# Designing a minibinder against a formyl transferase

The surface this binder covers is a largely helical patch on a formyl transferase from Cohaesibacter gelatinilyticus. It joins the beginning of the target chain to a later helical stretch, and it mixes aromatic and aliphatic side chains with glutamates and other polar groups. The binder is a 68-residue miniprotein that meets it with a helix, helped by strands and a loop.

Target sequence: MPELEAKFFRDQINILAPDLQILSANSDTELEKAVAHSQYPCHLFGFMTPVYVPSRHLSQLAKAYNLHPGPPSRPGFRPTHFAILERDREFGVTLHEMAPQIDAGTIVTTRYFGIEDLDTIPALEERAYVEALSLVQDYLPVILGMKEPAPYLGKDWSGAKMRSQDLQELEVRQKENPPK

Starting binder: RNFDDIDVETSYDPDTNTVSFHLSIDIGGRRYELDPSFKKADGEDLDEFIEHQKRMSLAFARRVGPQQ

Computed backbone of the complex, before any changes:
């Protein structure tokens, strides 16, 4: 949903910083091109994207932020799926600085919310998406480098960074040994 | 319940690996129309990708649409 979110955030960024150049990237190739055409202090923001930002790009940027669609305890692949399958009671979305490792940079803030007993993976994904939109909207001045965030005093990154094969293994275990 | 009438037309272009929607949704008596498109990564299941992006597009519309 890059075009929809990009328009939504661009309209708000234009109000906050009318002279700011905004470039969009939805692939590694587009990211390479966008970084190459940016010559002054350049900020990067990732929003629920699989596009990896290599260290060579991070060294060229003034600030680089990412929205992770999970809490600090669920780094890596599909945090919503792990949360539901492992019966977590709390979920959240995390705004953080990018680092060479995924889901590893300094946390700016986390927005937590409860998981209901009857919540499904699709329902949690939708809730996290809406919370992520709202969190990013509230933090646009920080993301743009116009405001320093308050010190983050919450929980840091924890747990293993999950991969797609870790989810496959969990799904097999759940099928053979259903919870409850 | 907060769900209204929803019309979704879906198309897929295999040459560009792109899913496109025409979304039309009633929210609070107003009609909102969106035409998002999404490029699928190789190795992603097409049907799961379509359903996921449709849900997210509808969630976007419900979050942003009432701001008019």
């Amino acid at each position: 949903m890059p075009e929809l979110e990009a328009k939504f955030f661009r309209d708000q960024i234009n109000i906050l910083a009318p002279d700011l150049q905004i470039l969009s990237a939805n692939s590694d190739t587009e990211l390479e091109k966008a970084v190459a055409h940016s010559q002054y202090p350049c900020h990067l923001f990732g929003f629920m994207t699989p596009v990896y930002v290599p260290s060579r790009h991070l060294s060229q940027l003034a600030k680089a932020y990412n929205l992770h669609p999970g809490p600090p305890s669920r780094p890596g692949f599909r945090p919503t799926h792990f949360a539901i399958l492992e019966r977590d009671r709390e979920f959240g979305v995390t705004l953080h600085e990018m680092a060479p490792q995924i889901d590893a940079g300094t946390i700016v803030t986390t927005r937590y919310f409860g998981i209901e007993d009857l919540d499904t993976i699709p329902a949690l994904e939708e809730r996290a998406y809406v919370e992520a939109l709202s969190l990013v909207q509230d933090y646009l001045p920080v993301i743009l480098g116009m405001k320093e965030p308050a010190p983050y005093l919450g929980k840091d990154w924890s747990g293993a960074k999950m991969r797609s094969q870790d989810l496959q293994e969990l799904e097999v275990r759940q099928k053979e040994n259903p919870p409850k | 319940r907060n769900f209204d009438d929803i019309d979704v037309e879906t198309s897929y272009d295999p040459d560009t690996n792109t899913v496109s929607f025409h979304l039309s949704i009633d929210i609070g008596g107003r009609r909102y129309e969106l035409d998002p498109s999404f490029k699928k990564a190789d190795g992603e299941d097409l049907d799961e990708f379509i359903e996921h992006q449709k849900r997210m597009s509808l969630a976007f519309a419900r979050r942003v649409g009432p701001q008019q």

All structures here are models, and every verdict on binding comes from a computed score for the interface, with nothing measured. Each step tests one or more swaps on the template, meaning the best design so far, and is judged against it.

## The strand edge and the binder's helix

Step 1 is Phe38Asn, in the binder's fourth strand, where the ring rests against the target's Pro2. Can a small polar amide do the same job?

Result: The variant ranks worse, and the template stays. The model cannot place this binder with confidence, so there are no new contacts to read. The ring may help cover Pro2, support the binder's own fold, or both.

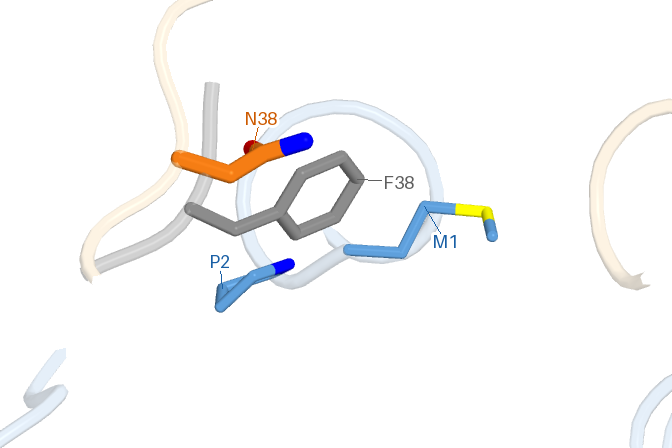
Phe38Asn is laid onto the earlier design's pose near the target's Met1 and Pro2, with the old side chain gray, the new one orange and target residues blue. These views use one predicted model apiece and draw its polar contacts as dashes; the text goes by what most predictions agree on, which may be fewer bonds.

Step 2 makes the swap Arg63Phe in the binder's helix. The arginine lies against the target's Val130 and hydrogen-bonds to Ser134 and Gln137. What happens when an aromatic ring replaces those bonds?

Result: This design ranks better and becomes the template. Phe63 nestles against the target's Phe8, Leu133 and Ser134. Elsewhere, the binder's Gln67 gains a hydrogen bond to Gln137, while its Leu34 loses touch with Leu4. Covering the hydrophobic Phe8 and Leu133 is probably worth more than the arginine's exposed polar bonds.

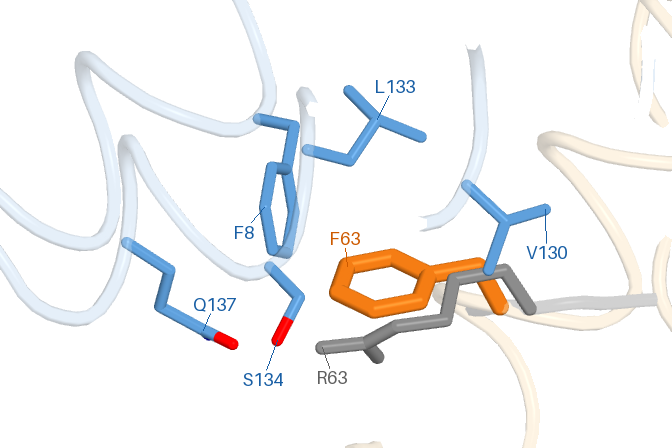
Arg63Phe is shown with the target's Phe8, Val130, Leu133, Ser134 and Gln137.

Step 3, Gln67Asn, shortens the helix residue that now hydrogen-bonds to the target's Gln137. Does one methylene matter when the amide is kept?

Result: The shorter version ranks lower and is dropped. Asn67 makes no lasting contact with the target, which suggests that the amide needs glutamine's length to reach its partner.

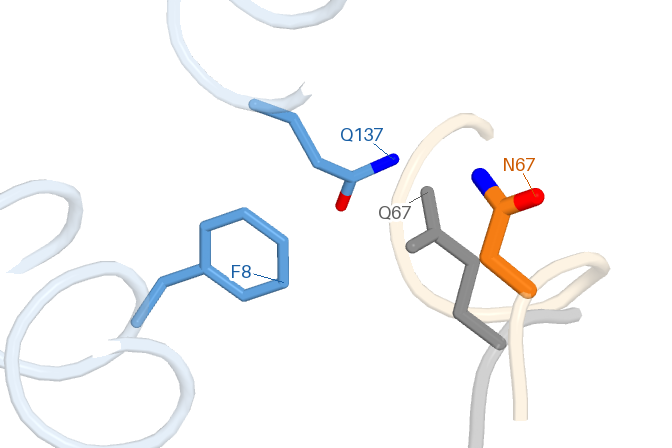
Gln67Asn is shown with the target's Phe8 and Gln137.

Step 4 tries Ala59Leu, where the binder's helix sets a methyl group against the target's Tyr129. How does a larger hydrophobic side chain fare here?

Result: It ranks far worse, so Ala59 stays. No reliable binding arrangement emerges. The helix likely sits so close to the target that leucine has no room.

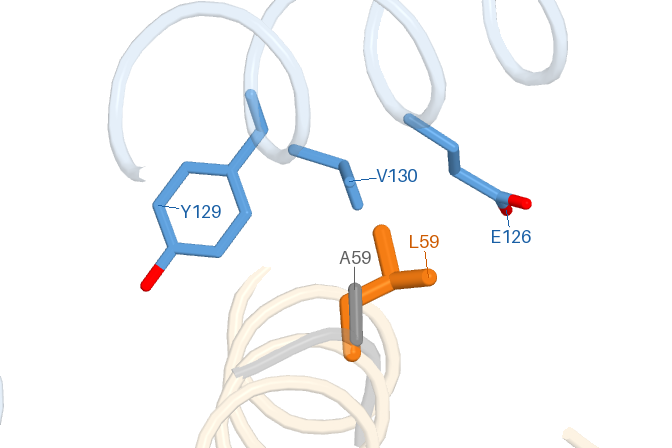
Ala59Leu is shown with the target's Glu126, Tyr129 and Val130.

In step 5, Phe63Thr replaces the binder ring that touches the target's Phe8, Leu133 and Ser134. Will a small, partly polar side chain serve?

Result: Threonine is inferior by the score, and the template keeps Phe63. Thr63 reaches only Leu133, so it probably leaves uncovered much of the patch that the ring spans.

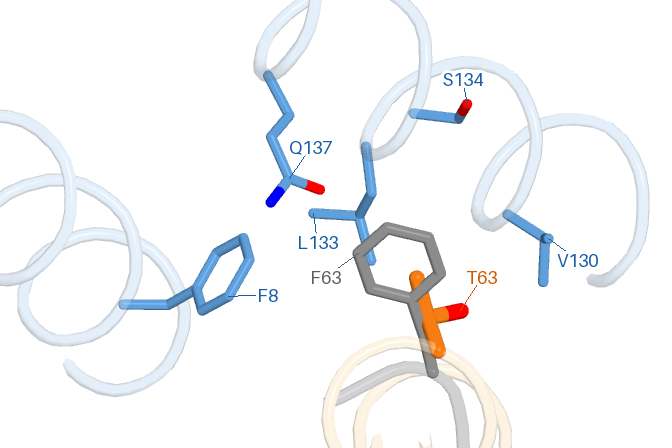
Phe63Thr is shown with the target's Phe8, Val130, Leu133, Ser134 and Gln137.

Step 6 is Val64Lys, at the neighboring helix position, where valine leans on the target's Phe8. What does a long, charged side chain do beside that ring?

Result: The design ranks lower and is set aside. Lys64 still touches Phe8, but the binder's Phe60 loses its contact with the target's Glu5. Lysine's length or charge may disturb the packing nearby.

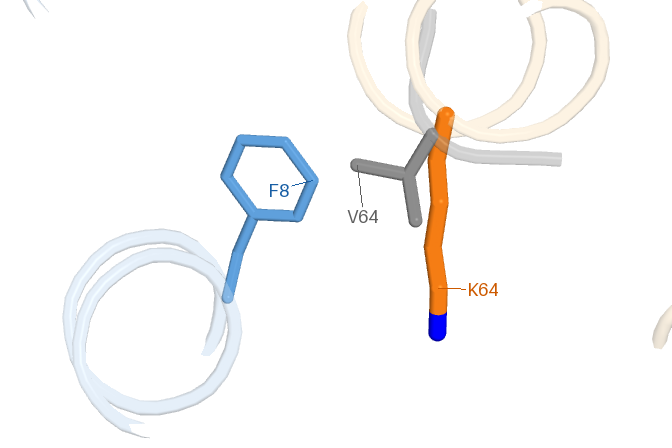
Val64Lys is shown with the target's Phe8.

Step 7 brings Phe60Pro to the binder's helix. This phenylalanine sits among the target's Leu4, Glu5, Phe8 and Tyr129. Can proline's compact ring stand in for it?

Result: The variant ranks far lower, leaving the template as it is. Its position on the target becomes uncertain. Proline removes the aromatic surface and lacks the backbone NH that a helix uses for hydrogen bonding, and both losses plausibly contribute.

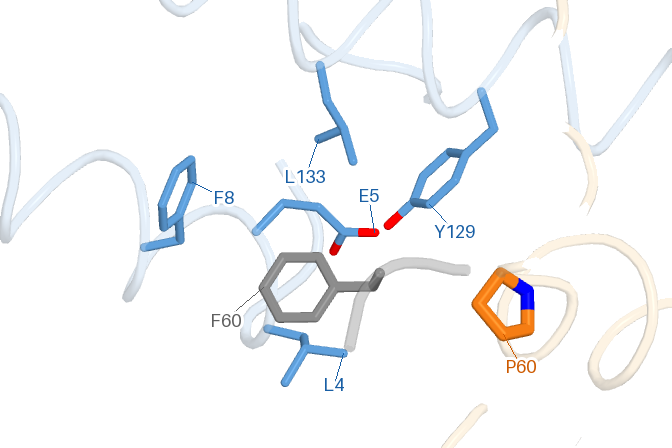
Phe60Pro is laid onto the earlier design's pose among the target's Leu4, Glu5, Phe8, Tyr129 and Leu133.

## The loop and strands around the interface

Step 8, Pro36Gly, alters a binder loop residue that only grazes the target's Leu4. How much does such a light contact count?

Result: Glycine ranks far worse, and Pro36 is retained. The model finds no trustworthy fit. The lost contact seems too slight to explain this; more likely, rigid proline holds the loop in a shape that flexible glycine cannot maintain.

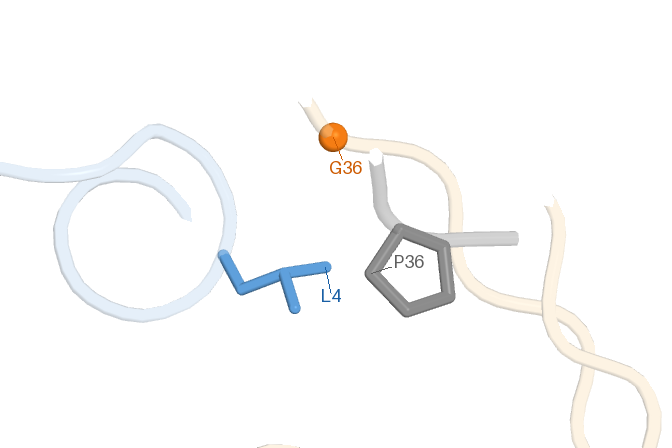
Pro36Gly is shown with the target's Leu4.

Step 9 is Ile25Thr, in the binder's second strand, where isoleucine has no persistent contact with the target. Does a smaller, more polar residue here make a difference?

Result: The design ranks higher, and Thr25 joins Phe63 in the template. Thr25 also stays clear of the target, but the binder's Leu34 regains its contact with Leu4. Threonine suits strands and may subtly adjust how they sit, so the benefit appears indirect.

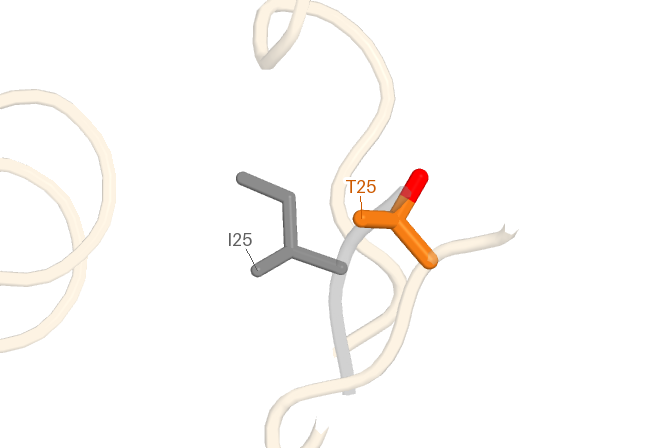
Ile25Thr is shown, with no target residue close enough to be drawn.

Step 10 makes the swap Ile27His in the same strand, again at a residue that does not steadily touch the target. How is a polar ring received here?

Result: By the score it is inferior, so Ile27 remains. His27 forms no stable contact with the target either, and the interface offers no explanation. Histidine may simply fit the binder's own structure less well.

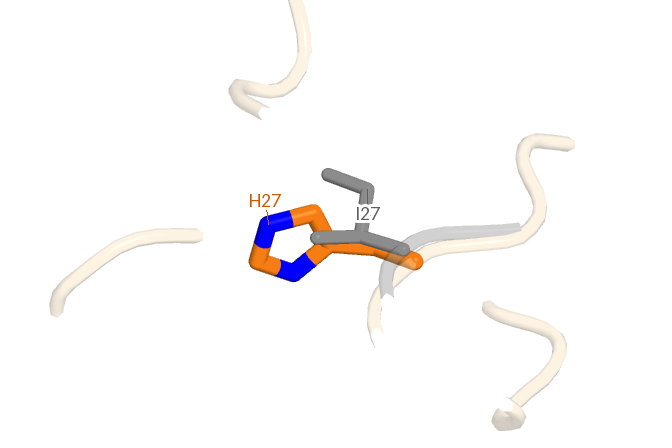
Ile27His is shown, with no target residue near enough to appear.

## The helix face and the binder's tail

Step 11 pairs Phe60Met with Phe63Tyr. In the template, Phe60 meets the target's Leu4, Glu5, Phe8 and Tyr129, while Phe63 meets Phe8, Leu133 and Ser134. What comes of a flexible chain at one site and an added hydroxyl at the other?

Result: The pair ranks worse, and both phenylalanines stay. Met60 keeps the old partners and adds Leu133. Tyr63 adds Val130 and a hydrogen bond to Gln137, and the binder's Phe38 touches Pro2 and Leu4. Broader contact therefore does not guarantee stronger predicted binding. These contacts do not explain the drop, and neither swap can be blamed individually.

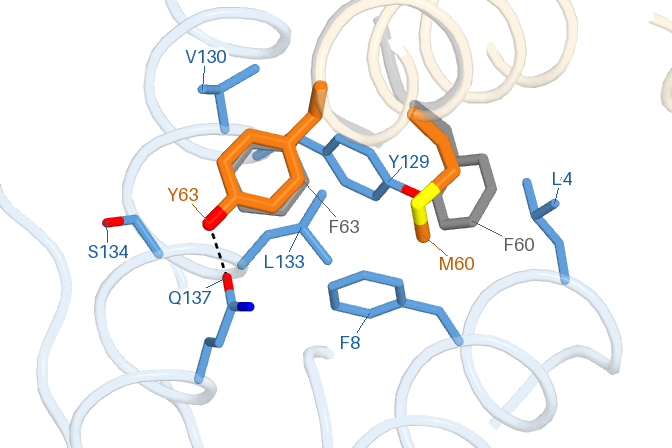
Phe60Met and Phe63Tyr are shown with the target's Leu4, Phe8, Tyr129, Val130, Leu133, Ser134 and Gln137.

Step 12, Ala59Gly, removes the binder's methyl group that faces the target's Tyr129. What does less bulk do at this position?

Result: It ranks far lower, and the template is unchanged. As with leucine, the model settles on no dependable arrangement. Glycine gives up the methyl contact and tends to destabilize helices. Together, the two swaps suggest a tight space that alanine just fills.

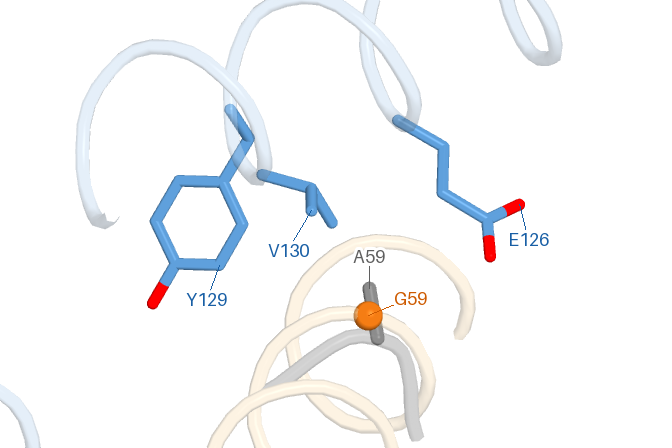
Ala59Gly is shown with the target's Glu126, Tyr129 and Val130.

Step 13 combines Gly65Trp, late in the binder's helix, with Gln68Leu in its tail. Neither original residue makes regular contact with the target. What do two large hydrophobic side chains change?

Result: This variant is superior by the score, and both swaps enter the template. Neither Trp65 nor Leu68 holds a contact with the target, so the gain has no direct explanation at the interface. Replacing glycine could steady the helix, but the credit cannot be divided between the swaps.

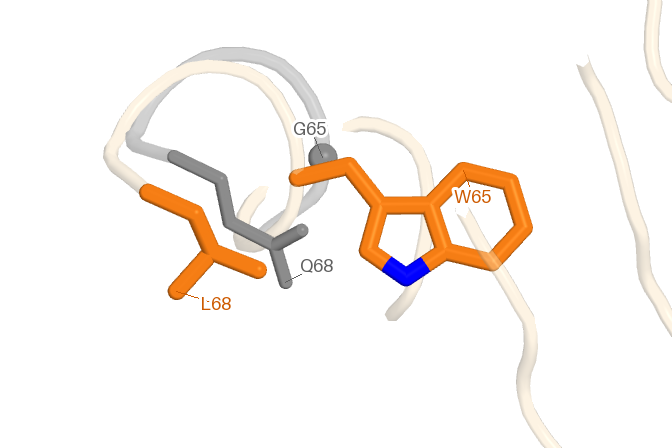
Gly65Trp and Gln68Leu are shown, with no target residue within drawing range.

Step 14 tries Phe60Val on the binder ring surrounded by the target's Leu4, Glu5, Phe8 and Tyr129. Is a smaller hydrophobic residue enough?

Result: Valine ranks far worse and is not kept. Val60 touches Leu4, Glu5 and Tyr129 but misses Phe8. The binder's Val64 now meets Leu4, its Gln67 meets Phe8, and its Ala59 loses Tyr129. The helix seems to shift without the large ring, consistent with proline's poor showing here.

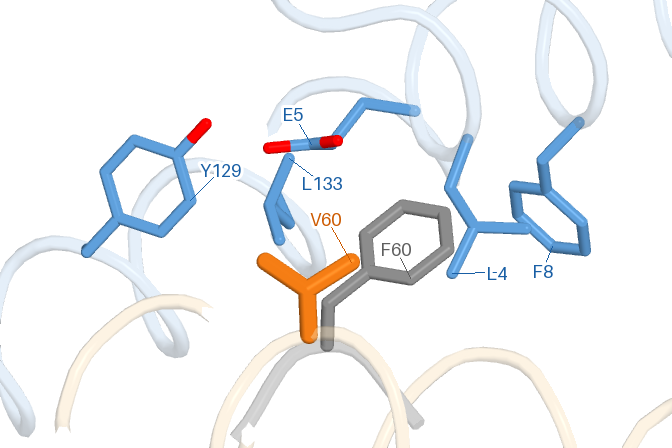
Phe60Val is shown with the target's Leu4, Glu5, Phe8, Tyr129 and Leu133.

Step 15 is Val64Thr, which puts a hydroxyl in place of a methyl on the binder residue beside the target's Phe8. Does polarity matter when the shape is preserved?

Result: The two designs rank about level, and the template keeps Val64. Thr64 maintains the contact with Phe8. Set beside the lysine result, this suggests that a compact shape matters more here than being wholly nonpolar.

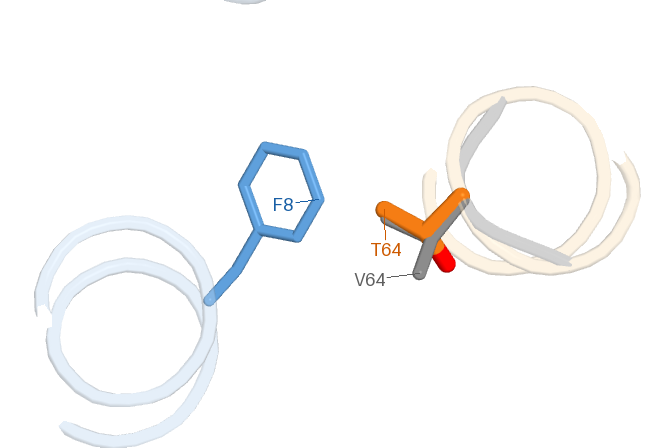
Val64Thr is shown with the target's Phe8.

## What this surface asks of a binder

The best design overall comes from step 13 and carries Ile25Thr, Arg63Phe, Gly65Trp and Gln68Leu. It ranks far higher than the starting binder, and its interface is predicted with confidence.

Final binder: RNFDDIDVETSYDPDTNTVSFHLSTDIGGRRYELDPSFKKADGEDLDEFIEHQKRMSLAFARFVWPQL

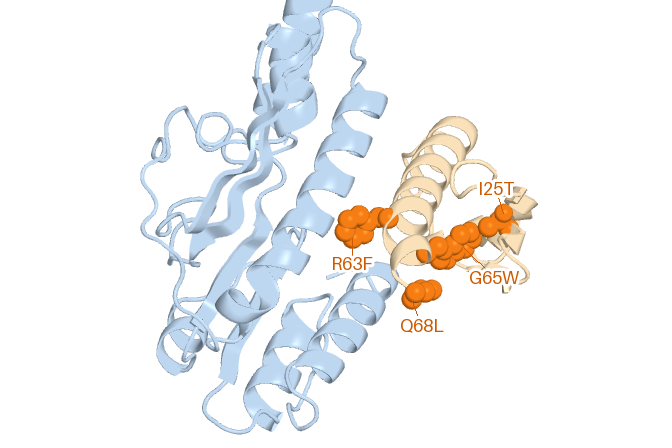
The whole final complex is shown with the target pale blue, the binder pale orange and the side chains that differ from the start as orange spheres.

The predictions favor a binder helix that presents phenylalanine at position 60, against the target's Leu4, Glu5, Phe8 and Tyr129, and at position 63, against Phe8, Leu133, Ser134 and Gln137. They favor alanine at 59, close to Glu126 and Tyr129, a compact valine or threonine at 64 beside Phe8, and glutamine at 67 to reach Gln137.

In the model, the binder's Arg55 also forms a salt bridge with Glu126, Met56 lies against Glu125, Glu126 and Tyr129, and Leu34 covers Leu4, although no step tests alternatives there. Outside the main contact face, the predictions prefer keeping Pro36, Phe38 and Ile27, along with Thr25 and the Trp65 and Leu68 pair.

For predicted binding, avoid small residues at 60 or 63, proline at 60, leucine or glycine at 59, lysine at 64, a shorter amide at 67 and glycine at loop position 36.